Redesigning an antibody Fv against a PE-PGRS family protein

Target, a bacterial PE-PGRS family protein: MITVNVKPGSKKGPLVQTHDDGTLTIYVPERAVDGKANEAVTKLLAAHLGVPKSRLELVSGATARVKRFRVTP

Starting Fv, with heavy (HC) and light (LC) chains each numbered sequentially: VH: QVQLVQSGAEVKKPGASVKVSCKAFGYTFTKYSTHWVRQAPGQGLEWVGWISKNGSVTRYAQKFQGRVTMTRDTSISTAYMELSRLRSDDTAVYYCARGGRPEVLILGSWGQGTMVTVSS VL: DIQMTQSPSSVSASVGDRVTIACQASQYIYDLLNWYQQRPGKAPQLLIYKASNLQSGVPSRFSGSGSGTDFTLTINSLQPEDFATYYCQQYFRISLTFGGGTKLEIK

Structure prediction before any mutation:
């Protein structure tokens, strides 16, 4: 389970920041239109982890800034 | 003085496991994460993985997934890396390094290294 | 994985020379790149983080520049203690990856 704090509409983005507790902050330039920001976050997380996007499952937080993902086999 | 002191050299046979320790001095161990990096003789640096400051999250390089386990014992300020099913191309010096703050993927302070030799 | 290509693989130079070492990423990594120095028989030491920031205690003759895919480490007025191998390292994505190294020999 991977915990991500999303910062949409950010000039810092696209960027992934790793914290010392293992949680992530993901900055995306896409605004808080949930479908577009969610896709951008998933894409950037997959690239950061070096896994195919198809192995990422959004488990919770579809409409929230704190999201949880699972990496599937 | 920030210092990371690693366990001594190991000689192992193929198929065995090794567990390398990294004891922290001169800083609050529970505030910093730990990286592990290896270097085969005469070769460059290769990242093995990372463990979060409280030990709850690990990230491993894909080639080590399933063979490496990183842990930490906060009571003695020590991080561990265990590598299983050893083979000759695992022969390397293994370094621990303290992750930065706030940039945890910057490797600030390094241990002295632990030579692990895998030979029949 | 992001491949980091360093050039040259080795360089010989004299005390007082200016030396440049190149590092190229296989994809765009912004400025998320570090440089390390490793003296023979020693652990690596951080020199430069985030492309251009000098780590505390590192002499000002060291500097870093670049962004995107192309990065440079420069040593001005080379000193005998600079005999070492230098590595770049990206942190745009996990797994972290290092360049192959550049060995600096002083003549």
């Amino acid at each position: 389970m991977i915990t991500v704090n999303v910062k949409p509409g950010s000039k810092k983005g696209p960027l992934v920041q790793t914290h010392d507790d293992g949680t992530l902050t993901i900055y995306v330039p896409e605004r808080a239109v949930d479908g577009k920001a969610n896709e951008a976050v998933t894409k950037l997380l997959a690239a950061h982890l070096g896994v195919p996007k198809s192995r990422l499952e959004l488990v919770s937080g579809a409409t929230a800034r704190v999201k949880r993902f699972r990496v599937t086999p | 003085q920030v210092q990371l002191v690693q366990s001594g050299a190991e000689v192992k046979k193929p198929g065995a496991s090794v567990k390398v320790s990294c004891k922290a001095f001169g800083y609050t161990f529970t505030k910093y994460s730990t990286h592990w990096v290896r270097q085969a003789p005469g070769q460059g640096l290769e990242w093995v993985g990372w463990i979060s400051k409280n030990g709850s999250v690990t990230r491993y390089a894909q080639k080590f997934q399933g063979r490496v386990t990183m842990t930490r014992d906060t009571s003695i300020s020590t991080a561990y890396m265990e590598l299983s099913r050893l083979r000759s191309d695992d022969t390397a010096v293994y370094y621990c390094a303290r992750g930065g703050r706030p940039e945890v993927l910057i490797l600030g302070s390094w241990g002295q290294g632990t030579m692990v030799t895998v030979s029949s | 994985d992001i491949q980091m290509t360093q050039s040259p693989s080795s360089v010989s130079a004299s005390v007082g020379d200016r030396v440049t070492i190149a590092c190229q990423a296989s994809q765009y990594i912004y400025d998320l790149l570090n440089w390390y120095q490793q003296r023979p028989g020693k652990a690596p030491q951080l020199l430069i983080y985030k492309a251009s920031n000098l780590q505390s205690g590192v002499p000002s003759r060291f500097s870093g520049s670049g962004s995107g895919t192309d990065f440079t480490l420069t040593i001005n007025s080379l000193q005998p203690e600079d005999f070492a191998t230098y590595y770049c390292q990206q942190y745009f994505r996990i797994s972290l990856t290092f360049g192959g190294g550049t060995k600096l020999e002083i003549k």

Every structure and binding outcome described here was computed, and none was measured in an experiment.

The first candidate put arginine in place of HC Lys53, aspartate in place of HC Glu103 and tyrosine in place of HC Leu105. The modelled interface improved greatly, making this the current lead. Where glutamate had made no steady contact, the shorter aspartate lay against target Gln17 and Thr18 and hydrogen-bonded to the latter's backbone. HC Val104 gained a backbone bond to target Thr18, and HC Ser33 one to target Asp20. Arginine kept lysine's backbone bond to Asp20 without its salt bridge, while tyrosine, like leucine, touched Thr18. Closer pairing with the target strand may explain the gain, though no replacement was tested alone.

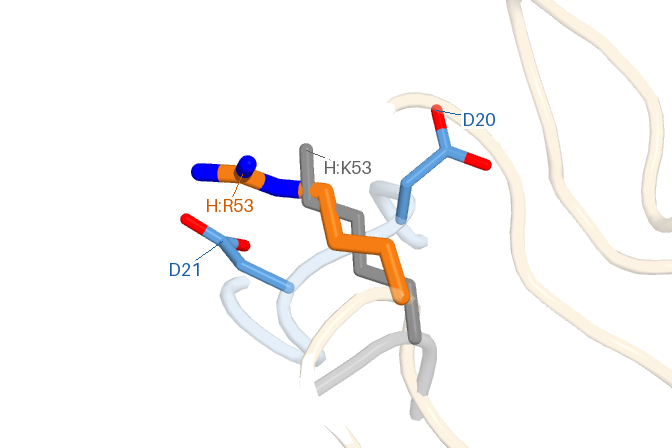
Arginine in place of HC Lys53 near target Asp20 and Asp21, with the old side chain gray, the new orange and target residues blue. These views use one predicted model apiece and draw its polar contacts as dashes; the text goes by what most predictions agree on, which may be fewer bonds.

Next came glutamate in place of HC Ser56 and alanine in place of LC Leu32. The modelled interface improved, and both were carried into the current lead. Neither new residue contacted the target steadily, and the leucine had only grazed target Leu15. However, HC Ser33 now packed against target Asp20, and LC Phe92 against target His48, suggesting an indirect benefit.

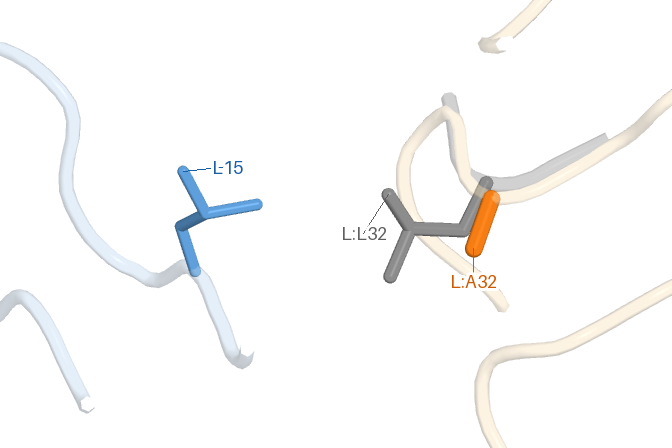
Alanine in place of LC Leu32, beside target Leu15.

With leucine in place of HC Tyr105 and glutamine in place of LC Ile94, the modelled interface held level, and the current lead stayed. Leucine still touched target Thr18, and glutamine kept both the packing and the backbone bond at target His48. Bonds between backbones need no particular side chain, which may explain that tolerance.

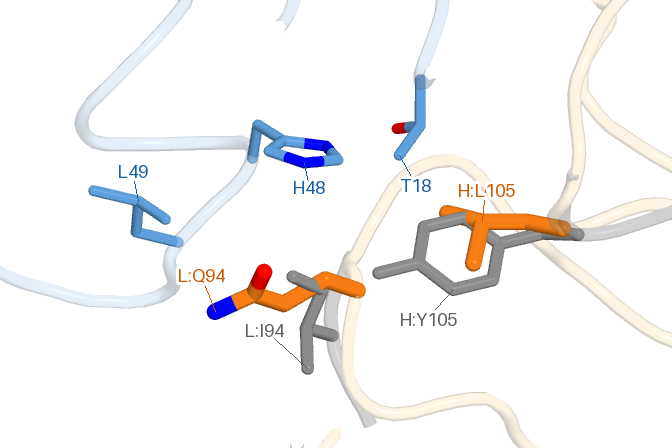
Glutamine at LC 94 and leucine at HC 105, with target Thr18, His48 and Leu49.

Lysine in place of HC Arg53, together with glycine in place of LC Arg93, made the modelled interface deteriorate. Lysine preserved the contacts with target Asp20, although HC Ser33 and Trp50 stopped packing there. Glycine, having no side chain, gave up a hydrogen bond to the backbone of target Ala47 and contact with target Gly50, making it the likelier cause.

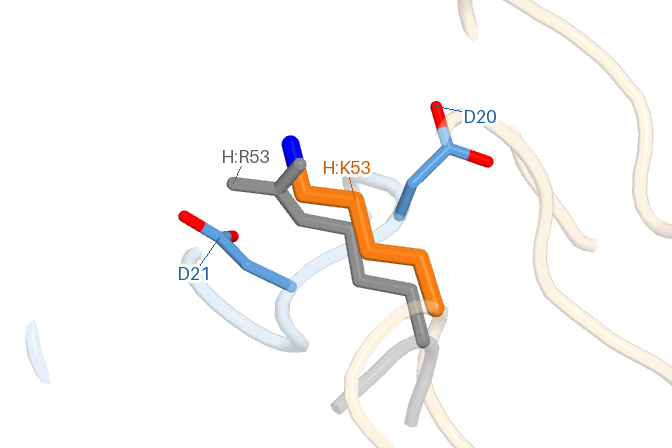
Lysine in place of HC Arg53, near target Asp20 and Asp21.

Another candidate carried serine in place of HC Arg59 and phenylalanine in place of HC Tyr105. Its modelled interface deteriorated sharply. Arginine had hydrogen-bonded to the backbone of target Gly22, which serine was presumably too short to reach. Phenylalanine stayed against target Thr18, but HC Ser33 lost its hold on target Asp20.

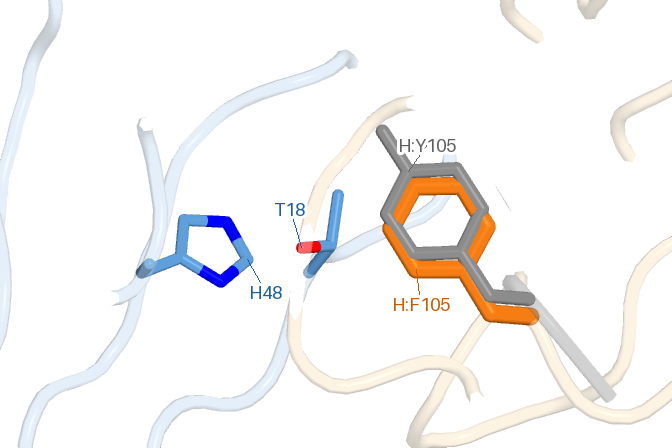
Phenylalanine in place of HC Tyr105, with target Thr18 and His48.

Tyrosine in place of HC Arg53, glutamate in place of HC Val104 and asparagine in place of LC Arg93 brought a steep deterioration of the modelled interface. No reliable pose emerged, so the new contacts were unknown. Valine had rested along target Thr18, His19 and Asp20, where an added negative charge might be repelled by the aspartate.

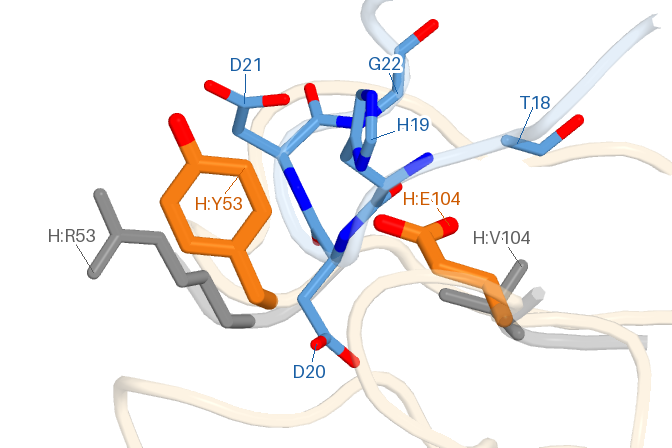
Glutamate at HC 104 and tyrosine at HC 53, overlaid on the earlier pose beside target Thr18 through Gly22.

Lysine in place of HC Arg53, tyrosine in place of HC Pro102 and valine in place of LC Ile94 left the modelled interface about as good, and were not adopted. Lysine and valine kept the backbone bonds to target Asp20 and His48, respectively. Tyrosine made a backbone hydrogen bond to target Gln17, which proline had only brushed, perhaps offsetting packing lost by HC Ser33 and Asp103.

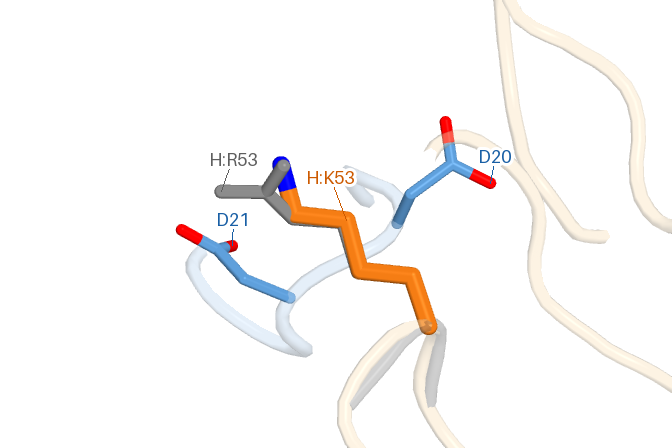
Lysine in place of HC Arg53, beside target Asp20 and Asp21.

When glutamate went in place of HC Arg53, asparagine in place of HC Arg59 and tyrosine in place of HC Arg101, the modelled interface deteriorated severely. The Fv could not be placed with confidence. HC Arg101 had formed a salt bridge with target Asp20, and HC Arg59 had bonded to target Gly22. Removing positive charges while adding a negative one probably suited this acidic loop poorly.

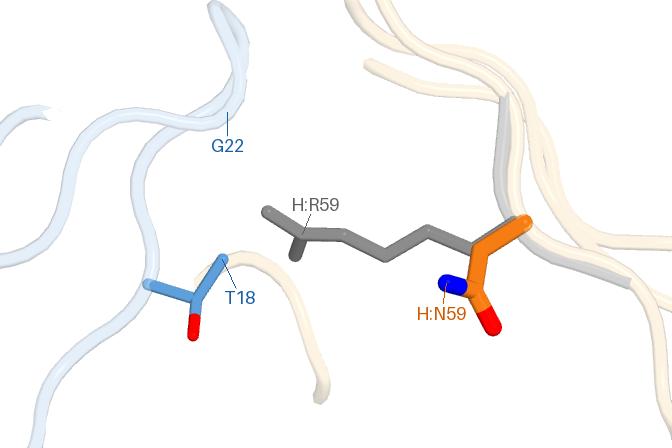
Asparagine in place of HC Arg59, overlaid on the earlier pose with target Thr18 and Gly22.

The next candidate combined glutamine in place of HC Trp50, serine in place of HC Asp103 and phenylalanine in place of LC Ile94. The modelled interface deteriorated greatly, with no dependable pose. Losing tryptophan's broad ring against target Asp20 and Gly22 may have mattered, but the residues facing target Thr18 and His48 had changed too.

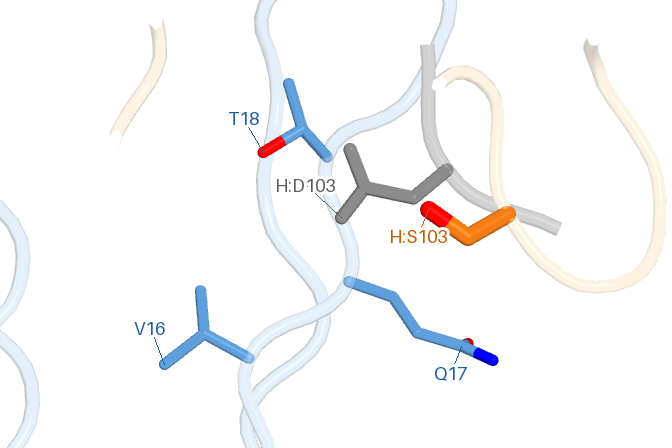
Serine in place of HC Asp103, with target Val16, Gln17 and Thr18.

With proline in place of HC Thr58, glutamate in place of HC Asp103 and alanine in place of LC Ile94, the modelled interface deteriorated markedly. Glutamate lost the bond to target Thr18, alanine touched target His48 without the backbone bond, and HC Ser33 let go of target Asp20. Neither residue at HC 58 made steady contact, although proline's rigid ring could have distorted its surroundings.

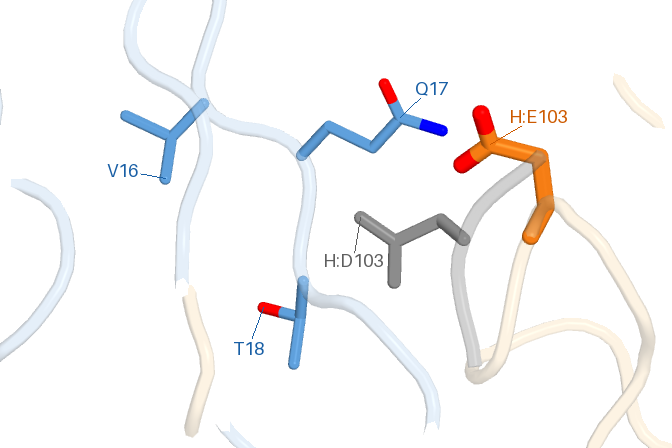
Glutamate in place of HC Asp103, with target Val16, Gln17 and Thr18.

Arginine in place of HC Ser52 was paired with leucine in place of HC Tyr105, and the modelled interface deteriorated sharply. Serine had touched target Asp21; arginine also bonded to its backbone and reached target Asp20. Yet HC Ser33 and Trp50 lost contacts with Asp20. Since leucine still met target Thr18 and had been tolerated earlier, crowding by the bulky arginine seemed the better explanation.

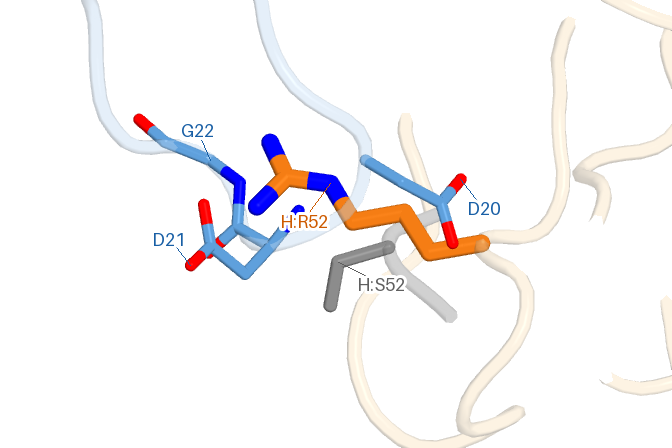
Arginine in place of HC Ser52, near target Asp20, Asp21 and Gly22.

Glycine in place of HC Tyr32 and threonine in place of HC Asp103 made little difference to the modelled interface, so the current lead remained. Glycine, like tyrosine, only skimmed target Asp20. Threonine kept the bond to the backbone of target Thr18, suggesting that a negative charge was dispensable there. HC Arg59 lost its bond to target Gly22, possibly balanced by a new salt bridge from HC Arg53 to target Asp21.

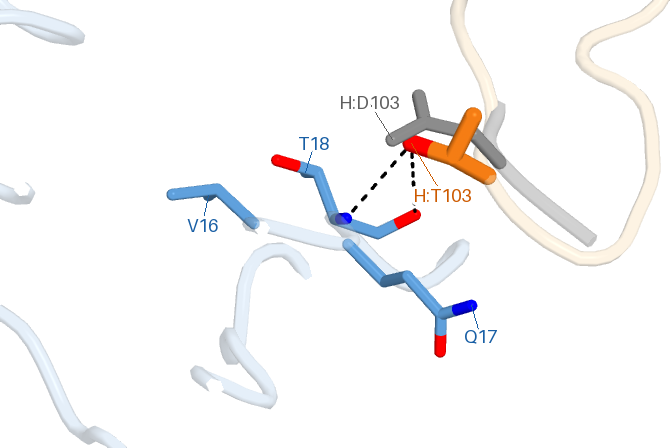
Threonine in place of HC Asp103, with target Val16, Gln17 and Thr18.

A candidate with methionine in place of LC Tyr30 and valine in place of LC Phe92 showed a large deterioration of the modelled interface. Tyrosine had covered target Pro14 and Leu44, and phenylalanine target Leu44, Ala47 and His48. Methionine scarcely reached Pro14, and valine kept only the backbone bond to His48. This largely nonpolar patch appeared to favor broad rings, though HC Ser33 also lost target Asp20.

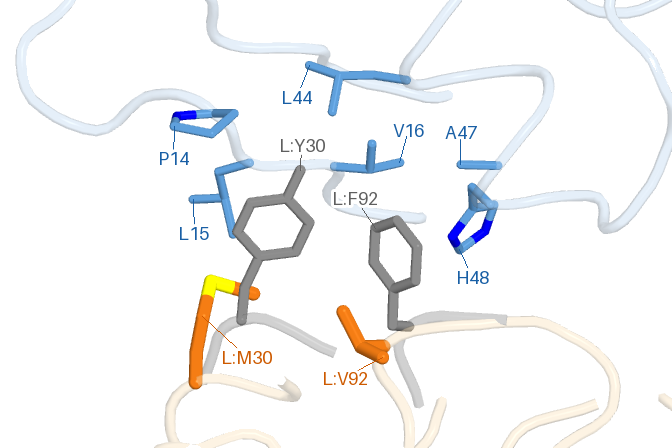
Valine at LC 92 and methionine at LC 30, with target Pro14, Leu44, Ala47 and His48.

Glycine in place of HC Tyr105 and tyrosine in place of LC Arg93 caused the modelled interface to deteriorate steeply. Glycine abandoned target Thr18, while the new tyrosine lay against target Ala47 and His48 without arginine's hydrogen bond. HC Ser33 and Arg59 also lost bonds, hinting at a wider shift.

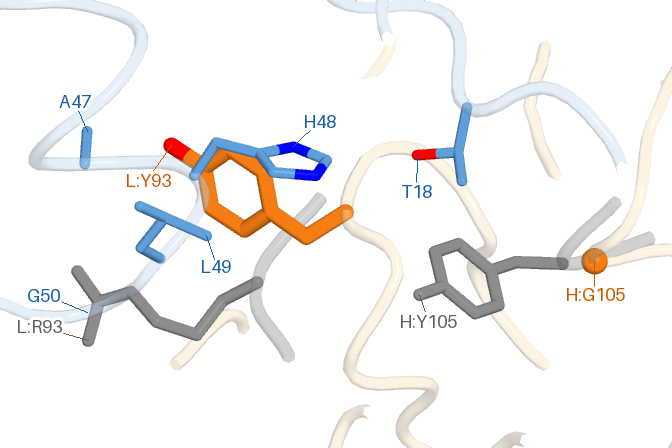
Tyrosine at LC 93 and glycine at HC 105, with target Thr18 and Ala47 through Gly50.

Then came valine in place of HC Tyr32 and lysine in place of HC Val104. The modelled interface deteriorated greatly. Local contacts did not explain this: HC 32 stayed marginal, and lysine kept the contacts with target Thr18 through Asp20. The visible loss lay elsewhere, between LC Ile94 and target His48.

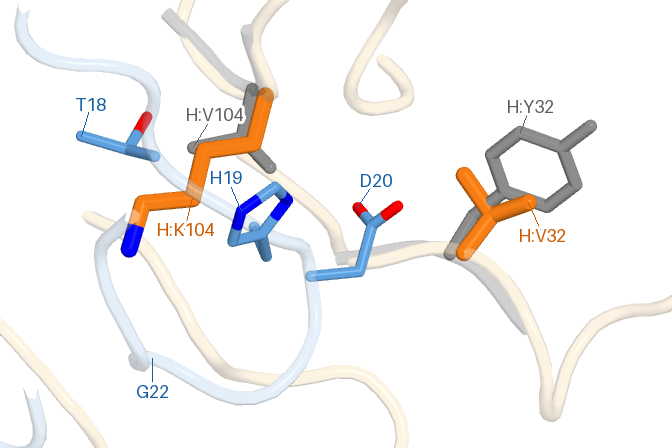
Lysine at HC 104 and valine at HC 32, with target Thr18, His19, Asp20 and Gly22.

Histidine in place of HC Ser33, isoleucine in place of HC Asp103 and asparagine in place of LC Ile94 made the modelled interface deteriorate severely, leaving the pose uncertain. The small, polar serine and aspartate had hydrogen-bonded to target Asp20 and Thr18, respectively, and bulkier or nonpolar side chains may have fitted poorly.

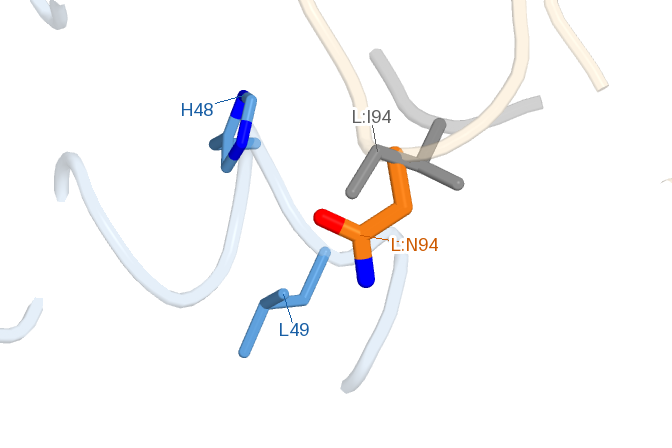
Asparagine in place of LC Ile94, overlaid on the earlier pose with target His48 and Leu49.

With tyrosine in place of HC Arg101, glutamate in place of HC Val104 and lysine in place of LC Arg93, the modelled interface deteriorated sharply. No trustworthy pose was found. Target Asp20 would have lost its salt-bridge partner and gained an acidic neighbor, a plausible electrostatic penalty.

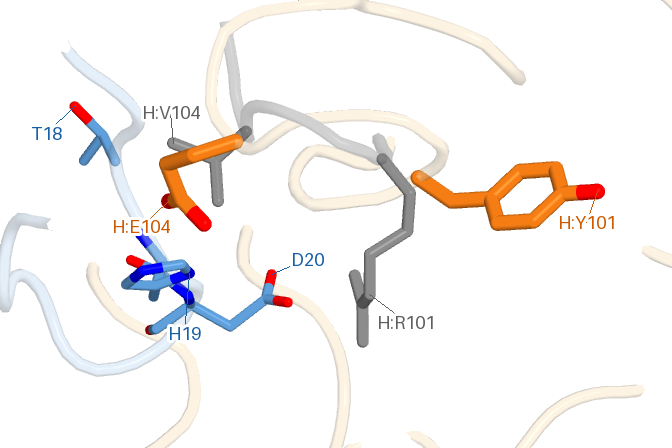
Glutamate at HC 104 and tyrosine at HC 101, overlaid on the earlier pose with target Thr18, His19 and Asp20.

The best design overall was the second candidate, whose confidently modelled interface was greatly improved over the start. It carried HC Arg53, Glu56, Asp103 and Tyr105, and LC Ala32.

Its sequence: VH: QVQLVQSGAEVKKPGASVKVSCKAFGYTFTKYSTHWVRQAPGQGLEWVGWISRNGEVTRYAQKFQGRVTMTRDTSISTAYMELSRLRSDDTAVYYCARGGRPDVYILGSWGQGTMVTVSS VL: DIQMTQSPSSVSASVGDRVTIACQASQYIYDALNWYQQRPGKAPQLLIYKASNLQSGVPSRFSGSGSGTDFTLTINSLQPEDFATYYCQQYFRISLTFGGGTKLEIK

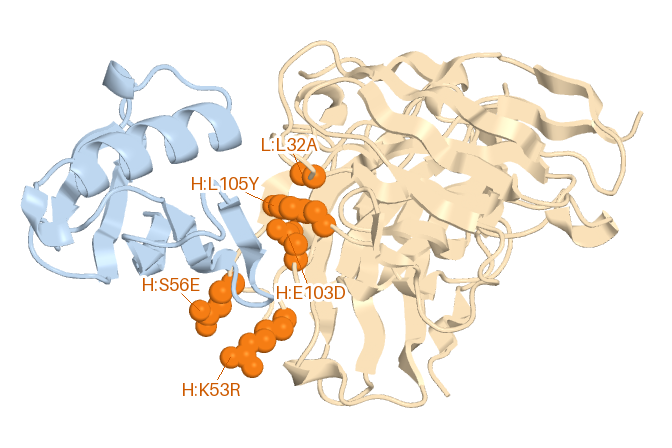
The final complex, with the target pale blue, the binder pale orange and side chains differing from the start as orange spheres.

At the target's acidic loop, Asp20 through Gly22, the predictions favored small serines at HC 33 and 52, a broad ring at HC 50, and arginines at HC 59 and 101 for hydrogen bonding and charge pairing. HC 53 bonded through its backbone with either arginine or lysine. Along the target strand, Gln17 through His19, they favored aspartate or threonine at HC 103, uncharged valine at HC 104, and a sizeable side chain such as tyrosine or leucine at HC 105. Against the target helix, they favored aromatic rings at LC 30 and 92, arginine at LC 93, and an LC 94 residue that preserved the backbone bond to target His48, as isoleucine, valine and glutamine did.

The predictions argued against charge at HC 104, bulk at HC 33 or 52, removing the arginines around the acidic loop, and shrinking the LC contact residues. Loss of the backbone bond between HC Ser33 and target Asp20 repeatedly accompanied large deteriorations, even when new salt bridges appeared. Because replacements always came in groups, each single-position preference remains an inference.